The target is a YkuS family protein from Natranaerobiales: MKKVALEEELNFLRETLRENGYTPVSIDTDDMVSAAIITGRDENMMNIQDVEQAVPVIDARGMDERQIIQELDNRIS

The starting antibody Fv, with VH and VL each numbered sequentially, was: VH: EVQLVESGGGLIQPGGSLRLSCAASGFRVILFPMSWVRQAPGKGLEWVSVISSSGATLYADSVKGRFTISRDNSKNTLYLQMSSLRAEDTAVYYCARLRANPKMYWGQGTMVTVSS VL: DIQMTQSPFTLSASVGDRVTITCRASQSIGNYLNWYQQKPGKAPKLLIYAATNLRSGVPSRFSGSESGTDFTLTISSLQPEDFATYYCQQLYRAPLTFGQGTKVEIK

Co-folded model of the target and the binder:
């Protein structure tokens, strides 16, 4: 199963991630991960264009659980 | 647990180049916004550069075009490539993990001295 | 650019005093404001994040408050280990500017 790093505030997503075939881990992990899901607060200052990344970082703001899972499936299937 | 260790500082002449490294442990560098901050001797803190978790980069006007922030996931390391160095670049350079919640961390710093 | 005007630059105080340090942002920054403590020869240490949130492990005598673009760090009863330089930093928009610093000295 692919590992997905999660900010602590998003721990309510852990069961949903497992149900959809992902392994949730803490954002404070030494492990290589396939993706991360964040609240986006600390990215606010960037106000800049997208840059391609091998490990996608998904900003959960304005997304429900279904949308988050769909984005993961689209990005790291 | 989380550690940031800067290295690569030293004495260099004006116009020279130097690459600073910030080795991280306890987390993956590419998952966090990472920053360089400097402090000239006896002076305050000055923001230098940031790289977002998505890889986007921003620089202070004083270093644009001369400094490049980057990271290497395989080595879990943040870099600052400095070129066309000037006397006013003399400072202790700190790397920092910017995500304040749950925890922001700073390295111990590495000294860069630009002098003839 | 967002300027952070920190005051006072230097503050003389005695152990047990209530100490107040202020930062004013030149424009709205929401609560994207951190406070740091720095002792000579050491890296800065985060005290307060998001303007008012005390970092885990920081003594409860430290507190942060905000009103519009005015931000305050308060030490309710100064201790010997609190003599240091304090900085605010806005993290709302790059350049991620710092205040000039406030050196708290023993009277």
């Amino acid at each position: 199963m692919k590992k997905v790093a999660l900010e602590e505030e998003l721990n309510f997503l852990r069961e949903t991630l497992r149900e959809n075939g992902y392994t949730p881990v803490s954002i404070d992990t030494d492990d290589m991960v396939s993706a991360a899901i964040i609240t986006g607060r600390d990215e606010n200052m960037m106000n800049i264009q997208d840059v391609e990344q091998a490990v996608p970082v998904i900003d959960a703001r304005g997304m429900d659980e279904r949308q988050i899972i769909q984005e993961l499936d689209n990005r790291i299937s | 647990e989380v550690q940031l260790v800067e290295s690569g500082g030293g004495l260099i002449q004006p116009g020279g180049s130097l690459r600073l490294s910030c080795a991280a442990s306890g987390f993956r560098v590419i998952l966090f916004p990472m920053s360089w901050v400097r402090q000239a001797p006896g002076k305050g803190l000055e923001w230098v550069s940031v790289i977002s978790s998505s890889g986007a980069t921003l620089y202070a006007d004083s270093v644009k075009g001369r400094f490049t922030i980057s990271r290497d996931n395989s080595k879990n390391t943040l870099y600052l490539q400095m070129s066309s160095l000037r006397a006013e670049d003399t400072a202790v350079y700190y790397c920092a993990r910017l995500r304040a919640n749950p925890k922001m961390y700073w390295g111990q710093g590495t000294m860069v001295t630009v002098s003839s | 650019d967002i300027q952070m005007t920190q005051s006072p630059f230097t503050l003389s105080a005695s152990v047990g005093d209530r100490v107040t340090i202020t930062c004013r942002a030149s424009q709205s920054i929401g609560n994207y404001l951190n406070w740091y403590q720095q002792k000579p020869g050491k890296a800065p240490k985060l005290l307060i994040y998001a303007a008012t949130n005390l970092r885990s492990g920081v003594p409860s005598r430290f507190s942060g408050s905000e009103s519009g673009t005015d931000f305050t760090l308060t030490i309710s009863s100064l201790q010997p280990e609190d003599f240091a330089t304090y900085y605010c930093q806005q993290l709302y928009r790059a350049p991620l500017t710092f205040g000039q610093g406030t050196k708290v000295e023993i009277k």

All structures and binding outcomes here were computed, and none was measured experimentally.

The first variant changed VH Gly26 to Ala, Ser52 to Asn and Arg99 to Asn. The glycine backbone had hydrogen-bonded to target Asp30, the serine had rested against target Met46, and the arginine had formed salt bridges with target Glu7 and Glu43. Together the changes were predicted to destabilize the complex, and no reliable pose emerged. Losing a positive charge among acidic residues was a plausible cause, though it was not tested alone.

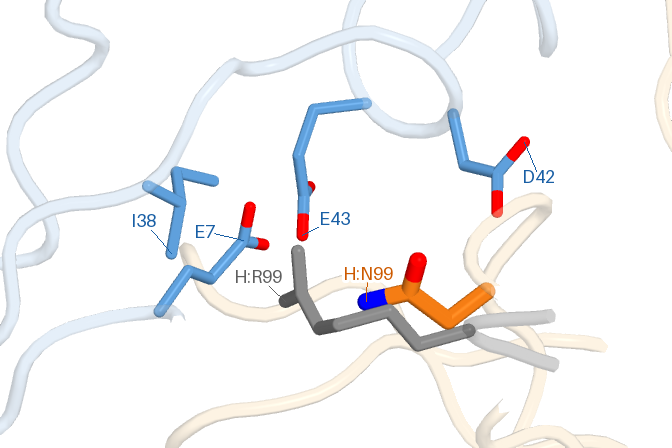
VH Arg99 to Asn, with the old side chain gray, the new one orange, and target Glu7, Ile38, Asp42 and Glu43 blue. Throughout, dashed lines are the polar contacts of just the one model drawn; the text follows the consensus of the predictions, so the two can differ.

The next variant combined VH Arg97 to Lys with VL Asn31 to Pro and Tyr32 to Arg. VH Arg97 had paired with target Asp28, while both VL residues had contacted target Arg41. It was modelled as a severely compromised binder and could not be placed with confidence. Proline cannot donate a hydrogen bond, and arginine might repel target Arg41, but any of the changes could have contributed.

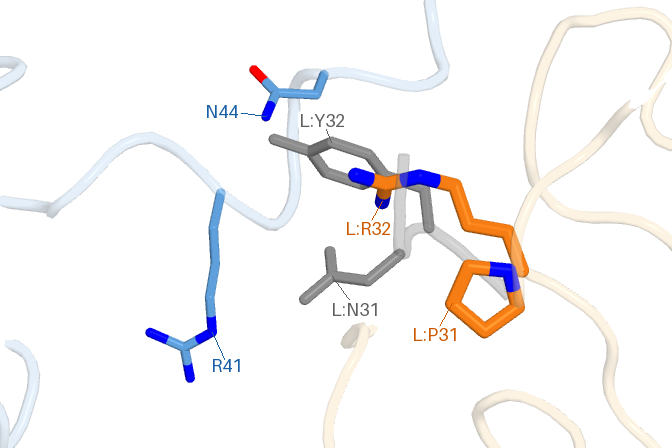
VL Tyr32 to Arg and Asn31 to Pro, near target Arg41 and Asn44.

VH Gly26 to Asn was tried alone, at the backbone contact with target Asp30. After this change, the antibody was expected to bind about as before, so the starting design remained the current lead. The asparagine only grazed target Asp28 and Asp30, and VH Phe27 lost its backbone hydrogen bond to the latter, suggesting that this bond mattered little.

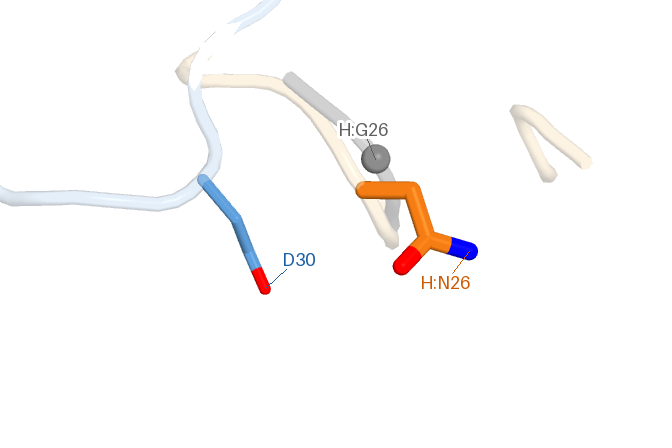
VH Gly26 to Asn, beside target Asp30.

VH Gly26 to Asn was then paired with VL Arg93 to Ser, whose arginine had brushed target Met45 and Asn47. The target was predicted to be bound better, and both changes entered the current lead. The serine made only faint contact with target Met45, but VH Arg99 gained a salt bridge to target Asp42. Since the VH change alone had been neutral, the serine probably made the difference, perhaps indirectly.

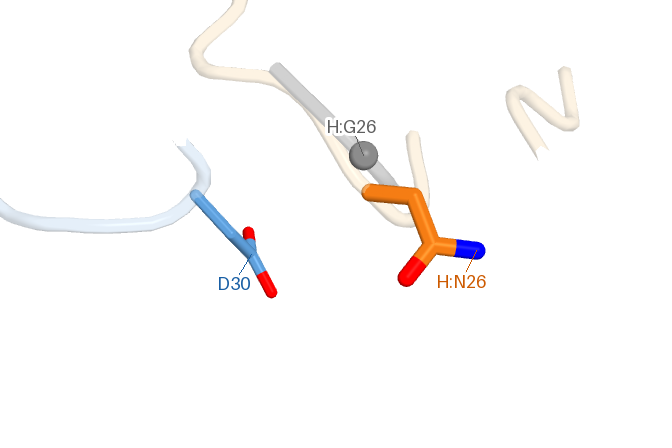
VH Gly26 to Asn in the paired variant, with target Asp30.

Another variant changed VH Ser54 to Ala, VH Ala100 to Thr and VL Asn31 to Ser. VH Ser54 had skimmed the target around Val51, the VH Ala100 backbone had bonded to target Asp42, and VL Asn31 had bonded to target Arg41. Relative to the current lead, predicted binding was worse. Threonine added a hydrogen bond to target Asp42, but VL positions 31 and 32 let go of target Arg41, which may have outweighed the gain.

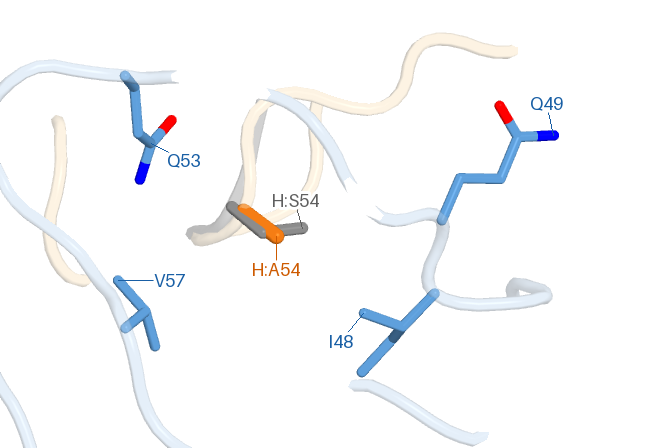
VH Ser54 to Ala, among target Ile48, Gln49, Gln53 and Val57.

VH Ala100 to Thr was next combined with VH Asn101 to Asp, replacing an amide that had hydrogen-bonded to target Glu9. The pair destabilized the modelled complex. Threonine bonded to target Arg41 and Asp42, while aspartate found no lasting partner. In this pose, losing the link to target Glu9 seemed to cost more than threonine supplied.

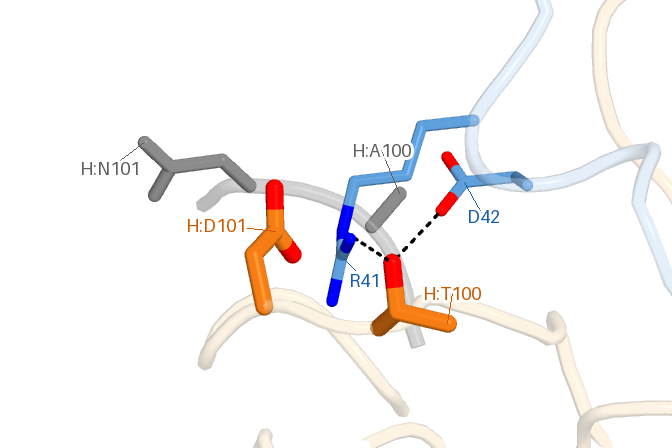
VH Ala100 to Thr and Asn101 to Asp near target Arg41 and Asp42, with the old binder overlaid on the new pose.

VH Phe32 to Leu came with VH Met104 to His. The phenylalanine had lain against target Ile27 and Asp28, whereas the methionine had no stable contact. In the prediction, this variant behaved as a much poorer binder. It yielded no trustworthy pose from which to read a cause.

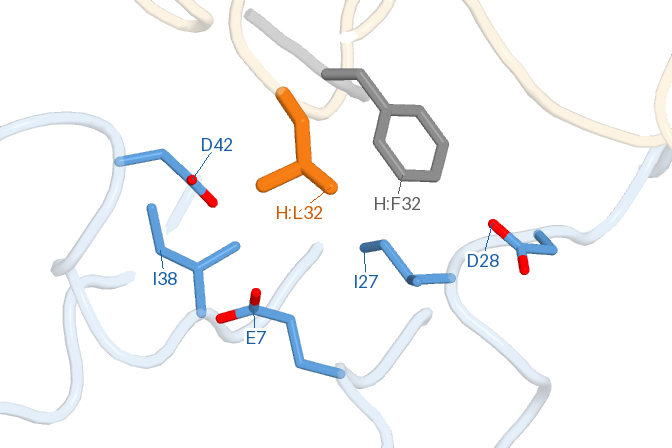
VH Phe32 to Leu, with target Glu7, Ile27, Asp28, Ile38 and Asp42.

VH Phe32 to Leu was then tested by itself, removing the same ring from target Ile27 and Asp28. Afterward, the antibody was expected to bind far more loosely. Leucine kept only the contact with target Ile27. Nearby backbone bonds formed, but VH Arg28 left target Asp31 and VH Ser53 lost its backbone bond to target Glu43. The smaller side chain may have shifted how this lead's loops sat.

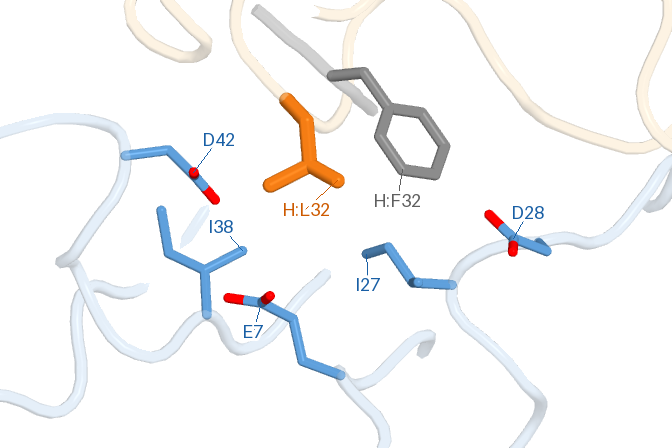
VH Phe32 to Leu alone, near target Ile27, Asp28 and Ile38.

VH Asn101 to Asp was also isolated, altering the partner of target Glu9. The target was predicted to be bound worse than by the current lead. The hydrogen bond vanished with nothing in its place, presumably because aspartate lacks the amide donor and shares glutamate's negative charge.

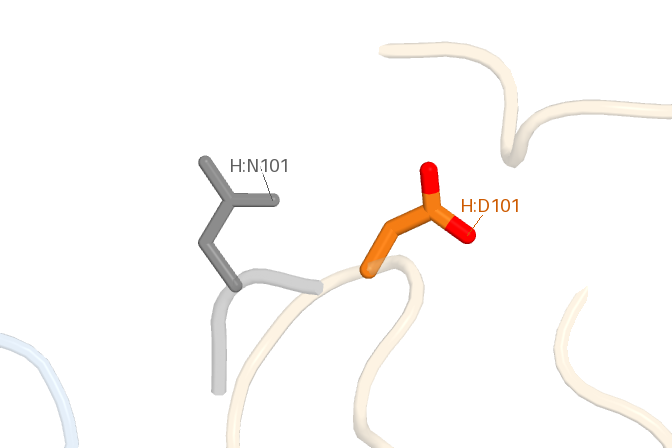
VH Asn101 to Asp, with the old binder overlaid on the new pose and no target residue close enough to draw.

VH Pro102 to Ser replaced a ring that had leaned on target Asp28. Compared with the current lead, computed binding was weaker. Serine held no steady contact, and it may also have loosened a loop that proline had restrained.

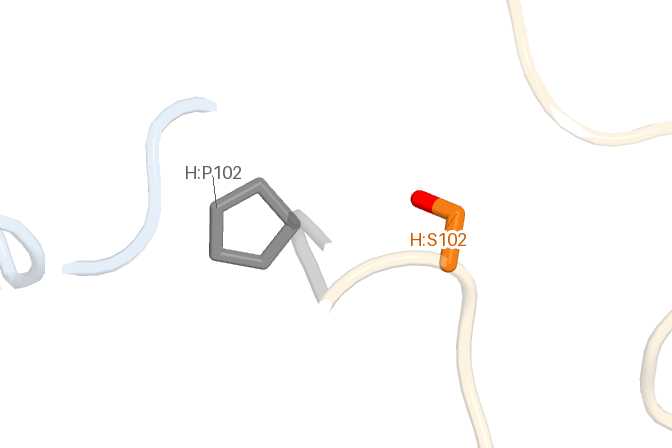
VH Pro102 to Ser, with the old binder overlaid on the new pose and no target residue within drawing range.

The following variant changed VH Asn26 back to Gly, Ala56 to Ser and Met104 to Asn. Of these, only the alanine had made firm contact, against target Ile48. The set was predicted to destabilize the complex greatly. Glycine regained its bond to target Asp30, but serine scarcely reached target Ile48, and several contacts elsewhere disappeared. A hydroxyl may suit that hydrophobic spot poorly, although its effect was not separated from the others.

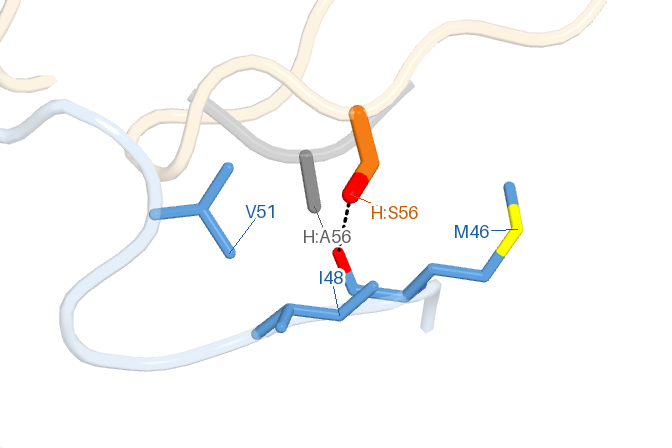
VH Ala56 to Ser, near target Met46, Ile48 and Val51.

VH Phe32 to Leu, Ala100 to Thr and Asn101 to Asp were then applied together. The old residues had contacted target Ile27 and Asp28, target Asp42, and target Glu9, respectively. This variant was modelled as an improved binder and became the current lead. Leucine lay against target Ile27 and Ile38, threonine engaged target Arg41 and Asp42 through both backbone and side chain, and the VH Asn26 backbone bonded to target Thr29 and Asp30.

The aspartate sat near the like charges of target Glu7, Glu9 and Asp42, so its contacts did not explain the gain. Leucine alone and the other two changes as a pair had both fared worse, which suggests that the loops settled differently when all three were present.

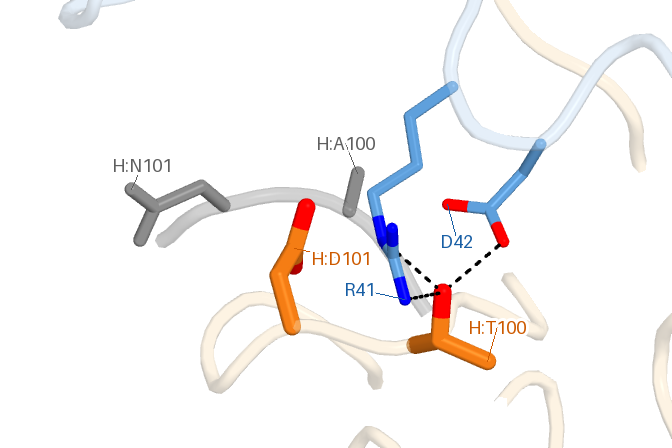
VH Asn101 to Asp and Ala100 to Thr beside target Arg41 and Asp42, with the old binder overlaid on the new pose.

VH Arg99 to Tyr exchanged the salt-bridge partner of target Glu7 for an aromatic residue. After this change, the antibody was predicted to bind much more loosely. Tyrosine rested on target Asp42, and VH Ser54 lost contacts with target Asp50 and Val51. A neutral ring apparently could not replace a positive charge in this acidic patch.

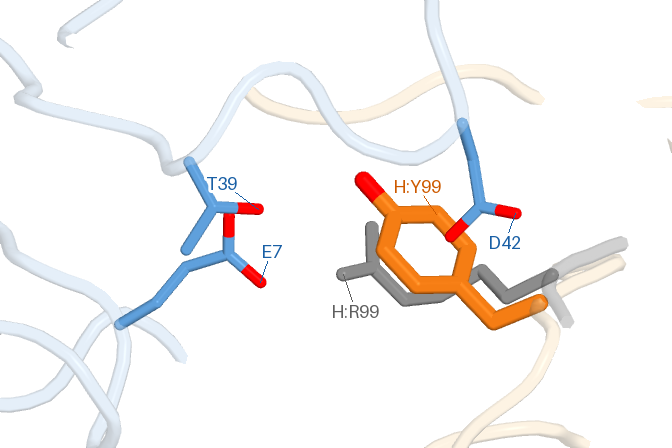
VH Arg99 to Tyr, with target Glu7, Thr39 and Asp42.

VH Arg99 to Val put a short, branched side chain at the same site opposite target Glu7. The target was expected to be bound far worse than by the current lead. No dependable pose was found, but the outcome again fitted a need for arginine's charge and reach.

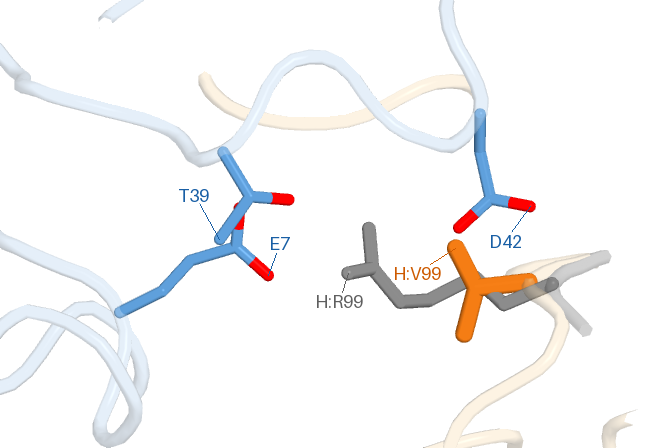
VH Arg99 to Val, with target Glu7, Thr39 and Asp42.

VH Ser54 to Ala was paired with VH Thr100 to Lys. In the current lead, the serine had hydrogen-bonded to target Asp50 and Val51, and the threonine to target Arg41 and Asp42. Relative to that lead, predicted binding was far worse, and the pose was uncertain. Each change removed a bonding hydroxyl, so either might have been responsible.

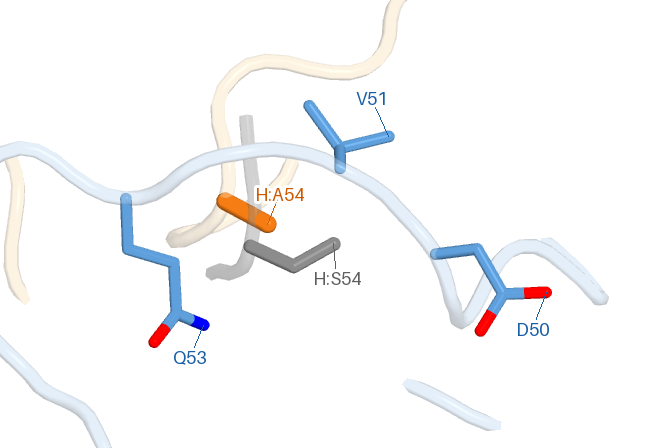
VH Ser54 to Ala, beside target Asp50, Val51 and Gln53.

Another variant changed VH Leu32 to Ile, Pro33 to Tyr and Thr100 to Pro. The leucine had touched target Ile27 and Ile38, the proline target Glu43, and the threonine target Arg41 and Asp42. These changes strongly destabilized the computed complex, leaving no credible pose. Removing one proline and introducing another could have reshaped both loops.

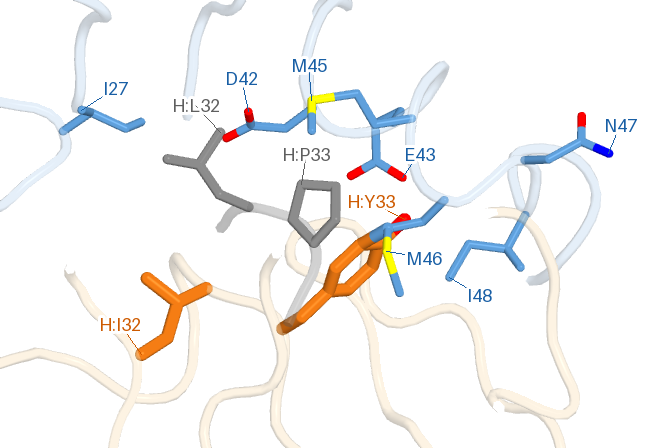
VH Pro33 to Tyr and Leu32 to Ile, near target Ile27, Asp42, Glu43 and Met46.

VH Leu58 to Ser shortened a side chain that had pressed against target Met46 and Ile48. The variant behaved as an improved binder in the prediction and became the current lead. Serine only brushed target Met46, but the backbones of VL Leu91 and Ala94 gained hydrogen bonds to target Asn44, and VL Ser93 settled against target Met45. Removing bulk may have let this target loop sit closer to VL.

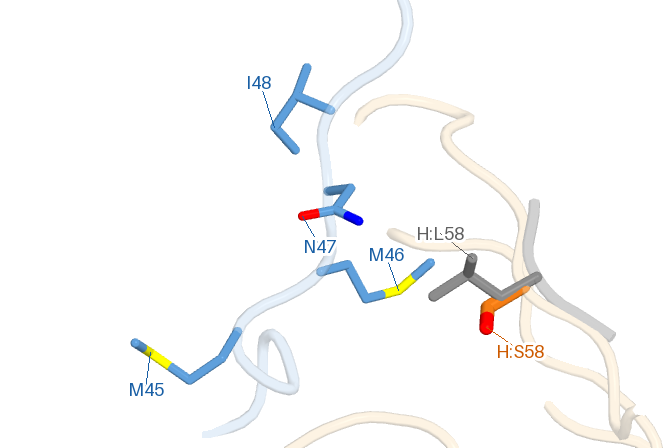
VH Leu58 to Ser, with target Met45, Met46, Asn47 and Ile48.

VH Ser52 to Leu and Asp101 to His were combined with VL Ala94 to Asp. The serine had touched target Met46, the aspartate had faced the target's acidic patch, and the alanine backbone had bonded to target Asn44. Afterward, the antibody was expected to bind more loosely. Leucine met target Met45 and Ile48, histidine bonded to target Glu9, and the new aspartate bonded to target Met46 and Asn47. However, VL backbone bonds to target Asn44 disappeared, as did some existing packing on the target methionines, and those losses may have counted for more.

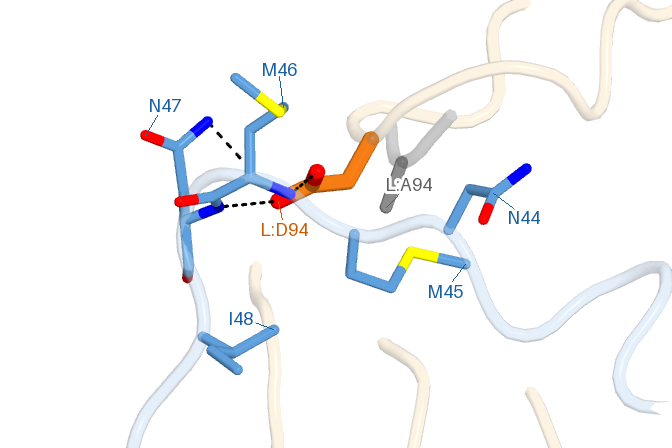
VL Ala94 to Asp, along target Asn44, Met45, Met46, Asn47 and Ile48.

The best design overall carried VH Gly26 to Asn, Phe32 to Leu, Leu58 to Ser, Ala100 to Thr and Asn101 to Asp, plus VL Arg93 to Ser. It was predicted to bind far better than the starting antibody, and its sequence was: VH: EVQLVESGGGLIQPGGSLRLSCAASNFRVILLPMSWVRQAPGKGLEWVSVISSSGATSYADSVKGRFTISRDNSKNTLYLQMSSLRAEDTAVYYCARLRTDPKMYWGQGTMVTVSS VL: DIQMTQSPFTLSASVGDRVTITCRASQSIGNYLNWYQQKPGKAPKLLIYAATNLRSGVPSRFSGSESGTDFTLTISSLQPEDFATYYCQQLYSAPLTFGQGTKVEIK

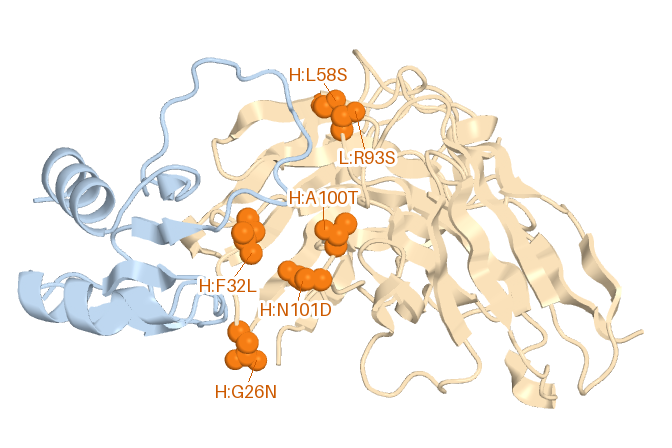
The whole final complex, with the target pale blue, the binder pale orange and the side chains that differ from the start as orange spheres.

Against this target, the predictions favored positive side chains facing its acidic residues. The evidence was clearest for VH Arg99 at target Glu7, while VH Arg97 and Lys103 paired with target Asp28. Hydrophobic VH Leu31 and Leu32 covered target Ile27, and small VH Ser52 and Ala56 met target Met46 and Ile48. Hydrogen-bonding side chains at VH Thr100, VL Asn31 and VL Tyr32 held target Arg41. Serine was preferred at VH 58 and VL 93, beside the target loop bearing Asn44 and Met45.

The predictions disfavored neutral replacements for VH Arg99, serine in place of VH Pro102, and combinations that gave up VL contacts with target Arg41 or Asn44, even when new bonds formed elsewhere. They favored VH Leu32, Thr100 and Asp101 as a set, but neither the leucine nor the aspartate on its own.